Mutational analysis of a nanobody designed against a Saprospiraceae acyltransferase

The target, an acyltransferase from a Saprospiraceae bacterium, possibly a single domain of the protein, has the sequence: MVYSQGQLEIGRNFFANRFASIVAHERISIGDNVSIGQFTTVLDHDHAVQKRENSDDIYLEGYHTAPVEIGDNVWIGNHCMVVRGVRIGNNVVVGAHTLVHKDVPDNCLIMGVPYKIIKKI

The starting binder, a nanobody of 118 residues, has the sequence: QVQLQESGGGLVQAGGSLRLSCAASGYTDGIAWMGWYRQAPGKEREFVAAILRGDFLLYADSVKGRFTISRDNAKNTVYLQMNSLKPEDTAVYYCAADEGEDFAEEYWGQGTQVTVSS

Folding the sequences together gives this model.
Amino acid sequence: MVYSQGQLEIGRNFFANRFASIVAHERISIGDNVSIGQFTTVLDHDHAVQKRENSDDIYLEGYHTAPVEIGDNVWIGNHCMVVRGVRIGNNVVVGAHTLVHKDVPDNCLIMGVPYKIIKKI
Amino acid sequence: QVQLQESGGGLVQAGGSLRLSCAASGYTDGIAWMGWYRQAPGKEREFVAAILRGDFLLYADSVKGRFTISRDNAKNTVYLQMNSLKPEDTAVYYCAADEGEDFAEEYWGQGTQVTVSS
Repeated sequence: MVYSQGQLEIGRNFFANRFASIVAHERISIGDNVSIGQFTTVLDHDHAVQKRENSDDIYLEGYHTAPVEIGDNVWIGNHCMVVRGVRIGNNVVVGAHTLVHKDVPDNCLIMGVPYKIIKKI
Repeated sequence: QVQLQESGGGLVQAGGSLRLSCAASGYTDGIAWMGWYRQAPGKEREFVAAILRGDFLLYADSVKGRFTISRDNAKNTVYLQMNSLKPEDTAVYYCAADEGEDFAEEYWGQGTQVTVSS
């Protein structure tokens, strides 16, 4: 699913496999030669959690947003999550089941929850 | 379980070309990535090129435009066409393969020497 109420920019040779989700509320930019696996989600937002006055009850209203940038030549495996405000560099491989919670430098393979750099490429 | 066999290395003059081959045998159904690394004397092993499932291609910046990786799926064989070779390309070239979508199992060939003379 691709949904955007913000800006979504995608370069050349982009592929998203079945059940991948890209949801932009502010801005997501994706470079050239990017592949995104099944059940992987790219979001530039989180719901804002609010607390009712004089109560422990919470409710959701509004969003916290921050732009997401994905560079060129990026392969993202199945079941990954890219959270708001993350910049992924160029020539990056994201192994399956990876939480991309902070910026990823160029030329590496990352995996894990939260991600670690596994090897330089 | 997976064996990798490189071939095609040798001695070539600067500006020349070589084509490396890497044939995979054994249980190969789970291979998600095949590619090439190289190691020059006294240096760390470095990434050269890889081809992922679905024919997604990756190249090190130092070889972009000169090297081309390709695959023959029927033979489980990956090729590295090396053009416009430079003396700094001199190294032992290793074929590598990673199994699974999490890249958990890694296999290496024995290496093939490439020597580029001035």

The site considered here is formed by target strand residues V34, S35, V74, W75, V92, V93, L109, M111 and I118 to K120, together with loop residues N33, N73, G77, N78, N91, G95 to H97 and I121. It thus offers both hydrophobic side chains and polar groups. Numbering runs sequentially along each chain and follows no antibody scheme.

All structures and binding outcomes below come from computation, and none has been measured. Each candidate is made from, and compared with, the best design up to that point, called the reference. The first reference is the starting nanobody, which cannot be placed on the target with confidence.

1. With F56L in CDR2 and E101L in CDR3, the binder is predicted to bind the target less strongly. The first mutation replaces an aromatic ring with a smaller branched side chain, and the second removes a negative charge. Neither candidate nor reference has a reliable pose, so contacts cannot explain the difference. The starting design remains the reference.

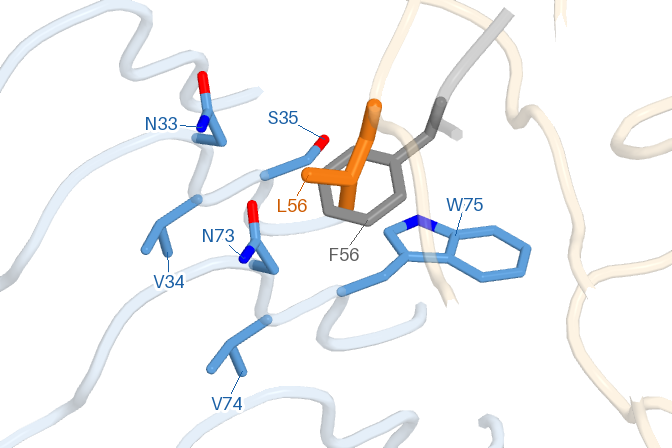
The binder's F56L mutation beside target N33, S35, N73 and W75, with the old side chain in gray, the new one in orange and target residues in blue. These views use one predicted model apiece and draw its polar contacts as dashes; the text follows the consensus of the predictions, so the two can differ.

2. The next candidate combines F56H and Y59R in CDR2 with D98P and E106P in CDR3, and the computed verdict is a loss. Two aromatic residues become more polar, while two acids give way to prolines, which restrict the backbone. The binder still has no dependable placement, and no single mutation can be blamed. All four are discarded.

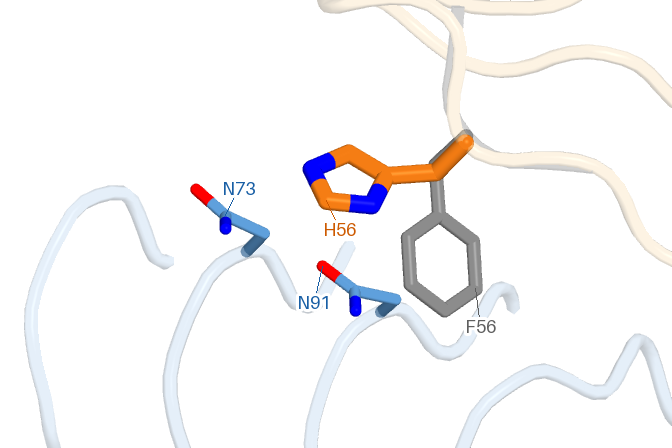
F56H near target N73 and N91, with the old binder laid onto the new pose.

3. Predicted binding by the variant carrying L52E in CDR2 and D102F in CDR3 trails that of the reference. In effect, CDR2 trades a hydrophobic group for a charge and CDR3 does the reverse. The pose remains uncertain, leaving the result without a structural explanation, and neither mutation is kept.

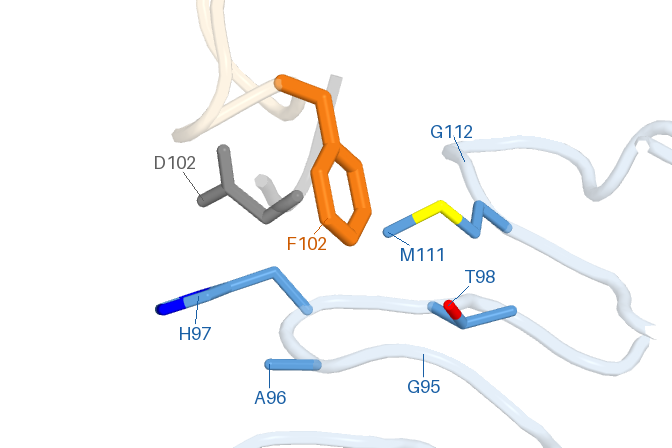
D102F near target G95, A96, H97 and M111, with the old binder laid onto the new pose.

4. For R53P and L58F, both in CDR2, the consequence is that modelled binding improves. A defined interface now appears. Binder P53 rests against target W75, and F58 lies across target W75, N91, V92, V93 and I121. A compact, rigid proline and a broad phenyl ring plausibly suit this largely hydrophobic patch better than a flexible, charged arginine and a smaller leucine, although their contributions cannot be separated. This candidate becomes the reference.

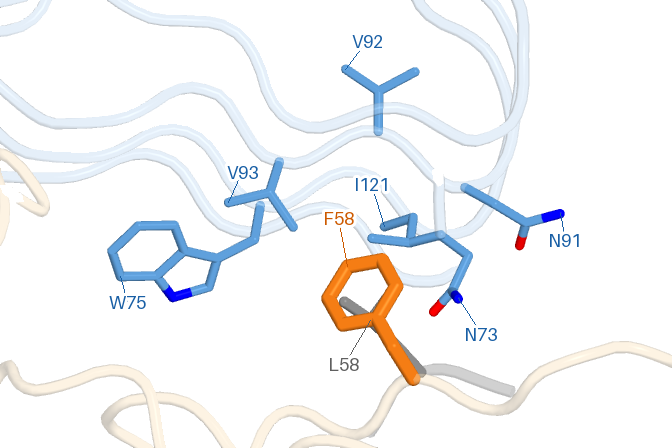
L58F with target N73, W75, N91, V92, V93 and I121.

5. Once E101D is introduced into CDR3, the binder is expected to hold the target far more loosely. In the reference, E101 forms a hydrogen bond to target N78 and a backbone-to-backbone bond with target A96. Aspartate keeps the charge but is one methylene shorter, and the pose becomes unreliable. The likely reading is that, with CDR3 in its present form, the loop depends on the reach of glutamate. E101 is retained.

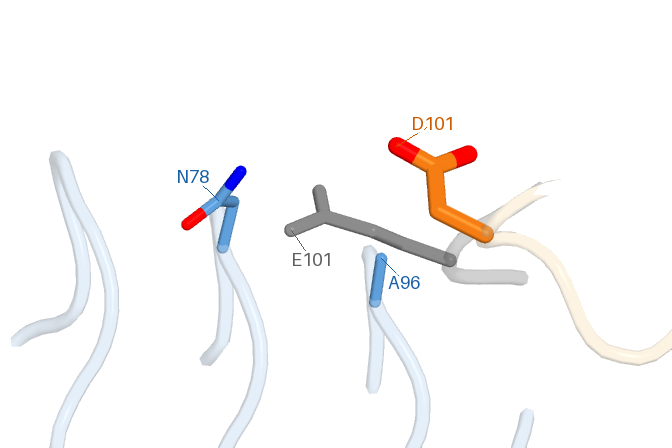
E101D with target N78 and A96.

6. In the variant with L57V and F58L in CDR2 and D102T and F103W in CDR3, predicted recognition of the target is poorer. Binder L57 only grazes target N73 in the reference, and D102 only grazes target A96 and M111. The phenylalanines are more involved: F58 covers the patch around target W75 and V93, and F103 lies against target V93, G95, L109 and M111. Shrinking one ring-bearing side chain and enlarging the other may be why the candidate cannot be placed reliably, but no mutation is isolated. The reference is unchanged.

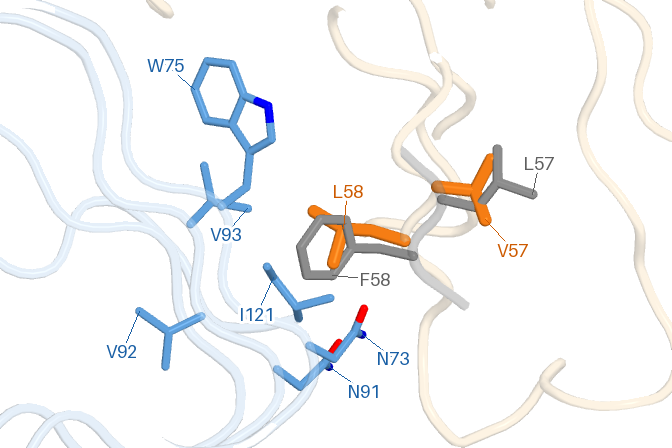
F58L and L57V with target N73, W75, N91, V93 and I121.

7. If G100L is made in CDR3, the binder is predicted to bind about as strongly as before. The glycine has no persistent contact, whereas leucine reaches target W75. At the same time, binder E101 loses its hydrogen bond to target N78 and F103 loses contact with target V93. The new hydrophobic contact appears to be offset by disturbance further along the loop, and the mutation is not adopted here.

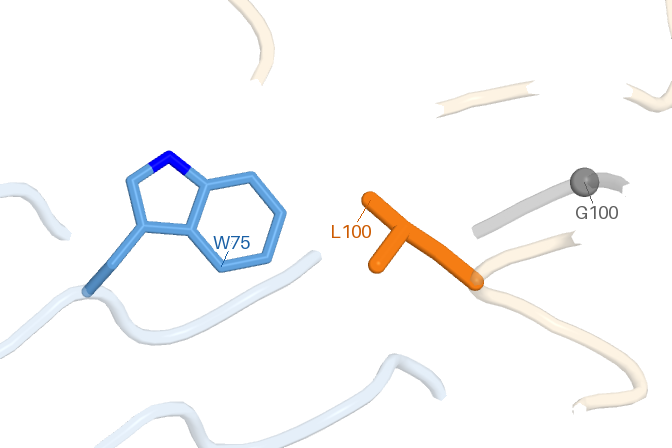
G100L with target W75, the old binder laid onto the new pose.

8. L57W in CDR2 is evaluated alone, and the computed verdict is a loss. Leucine sits at the margin of the interface, brushing target N73, and with tryptophan no trustworthy pose is found. So slight a contact does not explain the result, though the bulky indole might disturb the loop between binder F56 and F58. L57 stays.

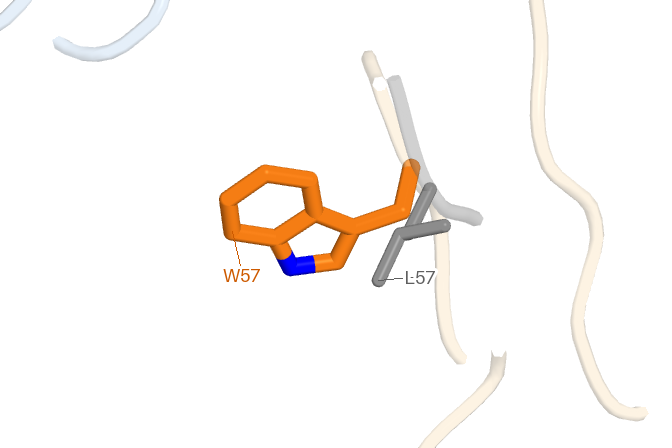
L57W, with no target residue close enough to be drawn.

9. Modelled binding by the F56Y variant falls far behind that of the reference. This CDR2 phenylalanine nestles among target N33, S35, N73, V74 and W75. Tyrosine adds only a hydroxyl, yet the placement of the binder becomes uncertain. Although several neighbours are polar, they seem to leave no suitable room or partner for that group. The mutation is rejected.

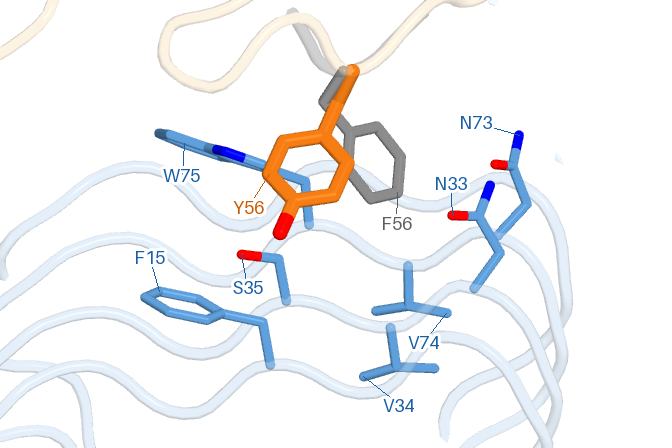
F56Y among target N33, S35, N73, V74 and W75, with the variant laid onto the earlier design's pose.

10. F56L is now examined by itself, and predicted binding worsens sharply. The contacts of the ring with target N33, S35 and N73 to W75 give way to an unresolved pose. Leucine is hydrophobic but smaller and not planar, so, taken with the tyrosine result, this suggests that the position requires a particular shape as well as nonpolar character. F56 is kept.

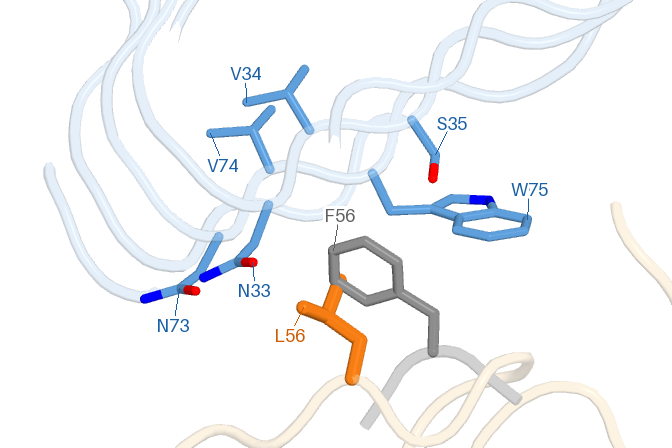
F56L among target N33, S35, N73, V74 and W75.

11. Once I31Y in CDR1 is combined with G100L, E101D and F103P in CDR3, the binder is expected to hold the target more tightly. Where I31 makes no lasting contact, Y31 lies against target W75 and A96. Binder L100 also meets W75 and takes over the backbone hydrogen bond with target A96 from position 101. D101, lacking the former bond to target N78, merely brushes target A96 and H97, while P103 keeps only M111 from the contacts of F103. Elsewhere, binder Y37 gains a hydrogen bond to the backbone of target K120, the backbone of P53 gains one to W75, and F58 reaches target N73. Alone, G100L is neutral and E101D very damaging in the predictions, so their effects evidently depend on context; the rearranged loop may no longer need the long glutamate. All four mutations pass into the new reference.

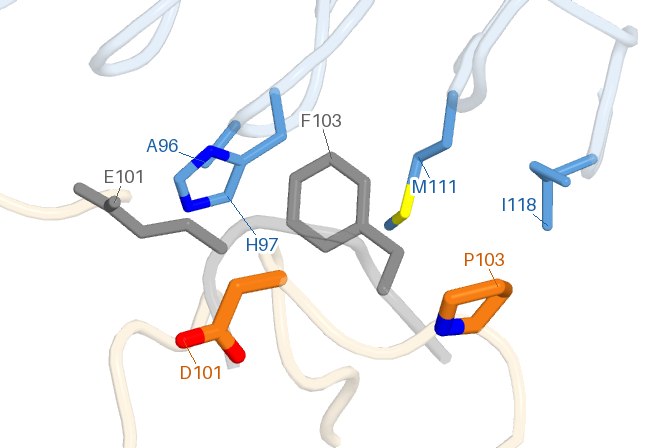
F103P and E101D with target A96, H97, M111 and I118, the old binder laid onto the new pose.

12. In the W33F variant, altered in CDR1, predicted recognition of the target is better. The tryptophan makes only glancing contact with target L109 and K119, whereas phenylalanine settles against target I121. The smaller ring probably fits this hydrophobic part of the site more closely, enough to outweigh the loss of contact between binder F58 and target V92. The mutation is carried forward.

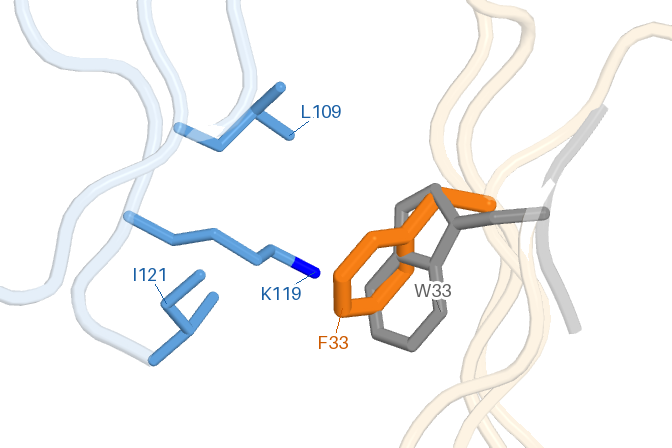
W33F with target L109, K119 and I121.

13. If the binder receives F56L in CDR2 and A96Q at the base of CDR3, it is predicted to bind far less strongly. Binder A96 only just reaches target K119 in the reference, while F56 still occupies its niche by target N33, S35 and W75. The candidate has no reliable pose. The earlier result for F56L alone makes it the likely cause, leaving the effect of the larger, polar glutamine unknown. Neither is kept.

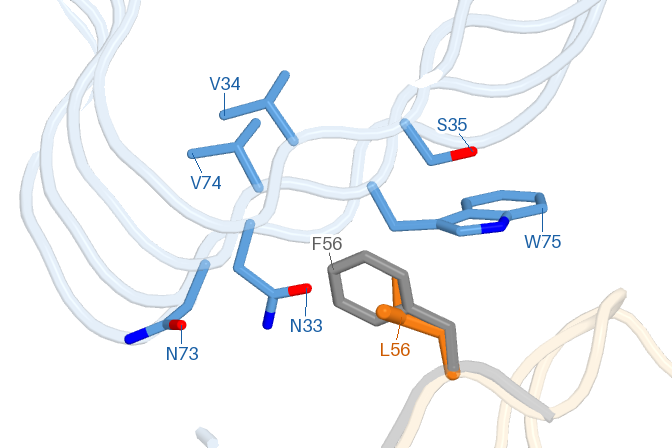
F56L among target N33, S35, N73, V74 and W75, with the variant laid onto the earlier design's pose.

14. For F56W in CDR2, the computed verdict is a large loss. The pose shifts, and in place of the close fit against target N33, S35 and N73 to W75, the tryptophan makes only a faint contact with target M81. The indole is presumably too large for the niche, so aromatic character alone is insufficient. The reference keeps F56.

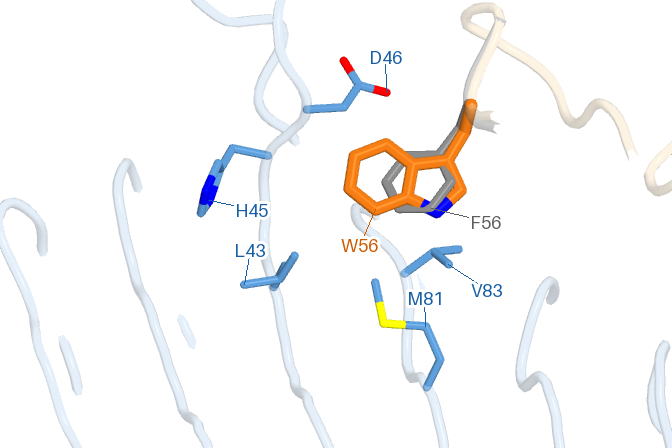
F56W near target L43, H45, D46, M81 and V83, with the old binder laid onto the new pose.

15. Predicted binding by the variant with Y31W in CDR1 and F58M in CDR2 lags far behind that of the reference. There, Y31 lies against target W75 and A96 and hydrogen-bonds to the backbone of target N78, while F58 spans target W75, N91, V93 and I121. Tryptophan lacks the tyrosine hydroxyl, and methionine replaces a flat ring with a flexible chain. Either could account for the loss of a defined pose, and both are discarded.

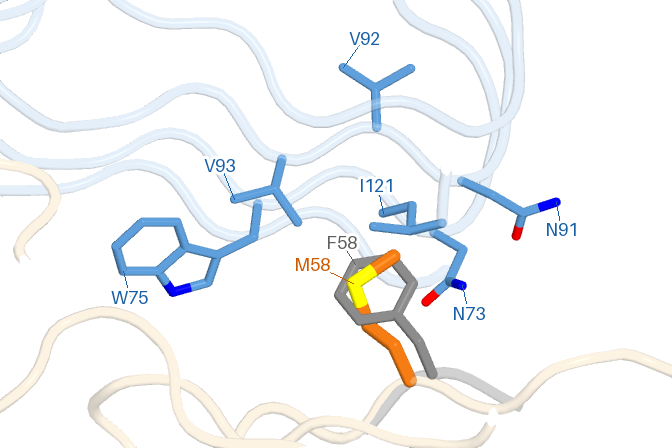
F58M with target N73, W75, N91, V92, V93 and I121.

16. With Y31L and F58Y at the same two positions, modelled binding worsens greatly. The pose is again uncertain. Leucine can supply neither the ring that meets target W75 nor the side-chain hydrogen bond to the N78 backbone, and tyrosine at 58 may bring a hydroxyl onto the nonpolar surface of target V93 and I121. The pairing prevents blame from being assigned, and the reference stands.

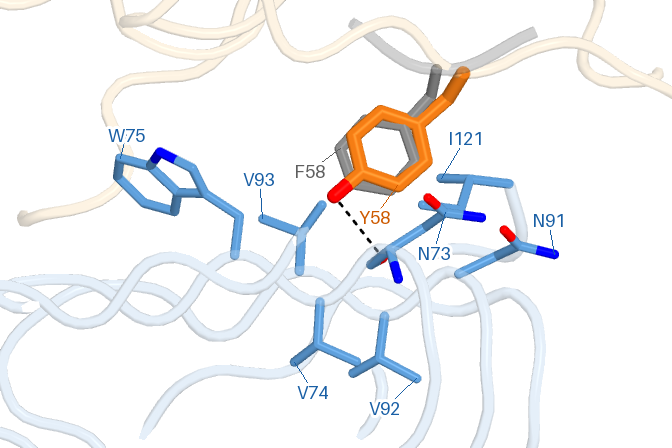
F58Y with target N73, W75, N91, V92, V93 and I121.

17. Once D98F is introduced into CDR3, the binder is expected to hold the target far more tightly. The aspartate contacts target L109 and K119 and forms a salt bridge with the latter. Phenylalanine gives up the bridge but keeps both neighbours. Binder F58 also regains target V92, while Y37 loses contact with K119. Covering the leucine and the aliphatic stem of the lysine with a ring appears to be worth more than this charge pair, perhaps because a carboxylate is costly to bury beside L109. The mutation is adopted.

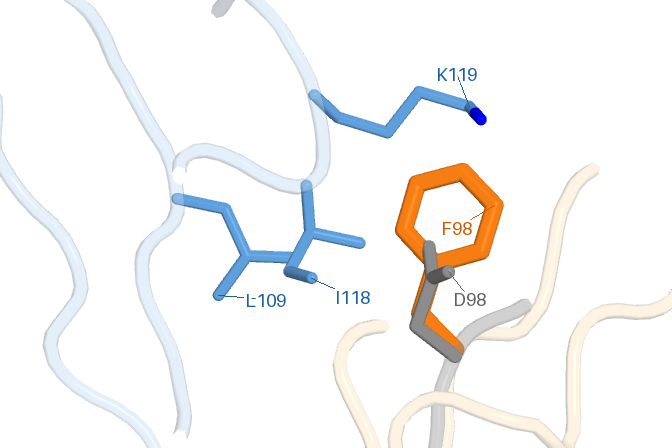
D98F with target L109, I118 and K119.

The best design overall is candidate 17, which carries I31Y, W33F, R53P, L58F, D98F, G100L, E101D and F103P. It has a confidently modelled interface and is predicted to bind far better than the starting nanobody. Its sequence is: QVQLQESGGGLVQAGGSLRLSCAASGYTDGYAFMGWYRQAPGKEREFVAAILPGDFLFYADSVKGRFTISRDNAKNTVYLQMNSLKPEDTAVYYCAAFELDDPAEEYWGQGTQVTVSS

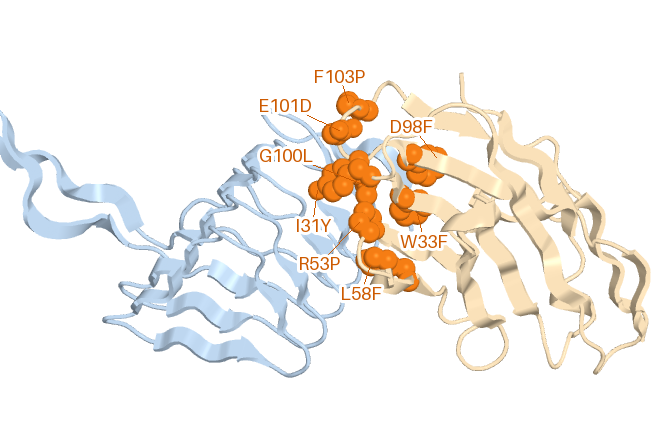
The whole final complex, with the target in pale blue, the binder in pale orange and the side chains that differ from the start as orange spheres.

The predictions favor a binder that surrounds target W75 and covers the adjoining hydrophobic strands. Binder Y31, L52, P53, F56, F58 and L100 all contact W75. Position 56 appears to need phenylalanine specifically, and the favored residues at 58 and 31 are phenylalanine and tyrosine, although alternatives there are tested only in combination. Along the strands, the models prefer phenylalanine at 33, against target V93 and I121, and at 98, against target L109 and K119. Framework residue F47 adds cover on target I121, and P103 on target M111.

Polar interactions secure this hydrophobic core in the model. Binder Y31 and Y37 bond to the backbones of target N78 and K120, the backbones of binder P53 and L100 bond to target W75 and A96, and binder E106 forms a salt bridge with target K119. The predictions argue against leucine, tyrosine or tryptophan at 56, tryptophan at 33 or 57, and keeping aspartate at 98 for the sake of its salt bridge. They also disfavor shortening E101 in isolation, a mutation accepted only alongside the changes at 31, 100 and 103.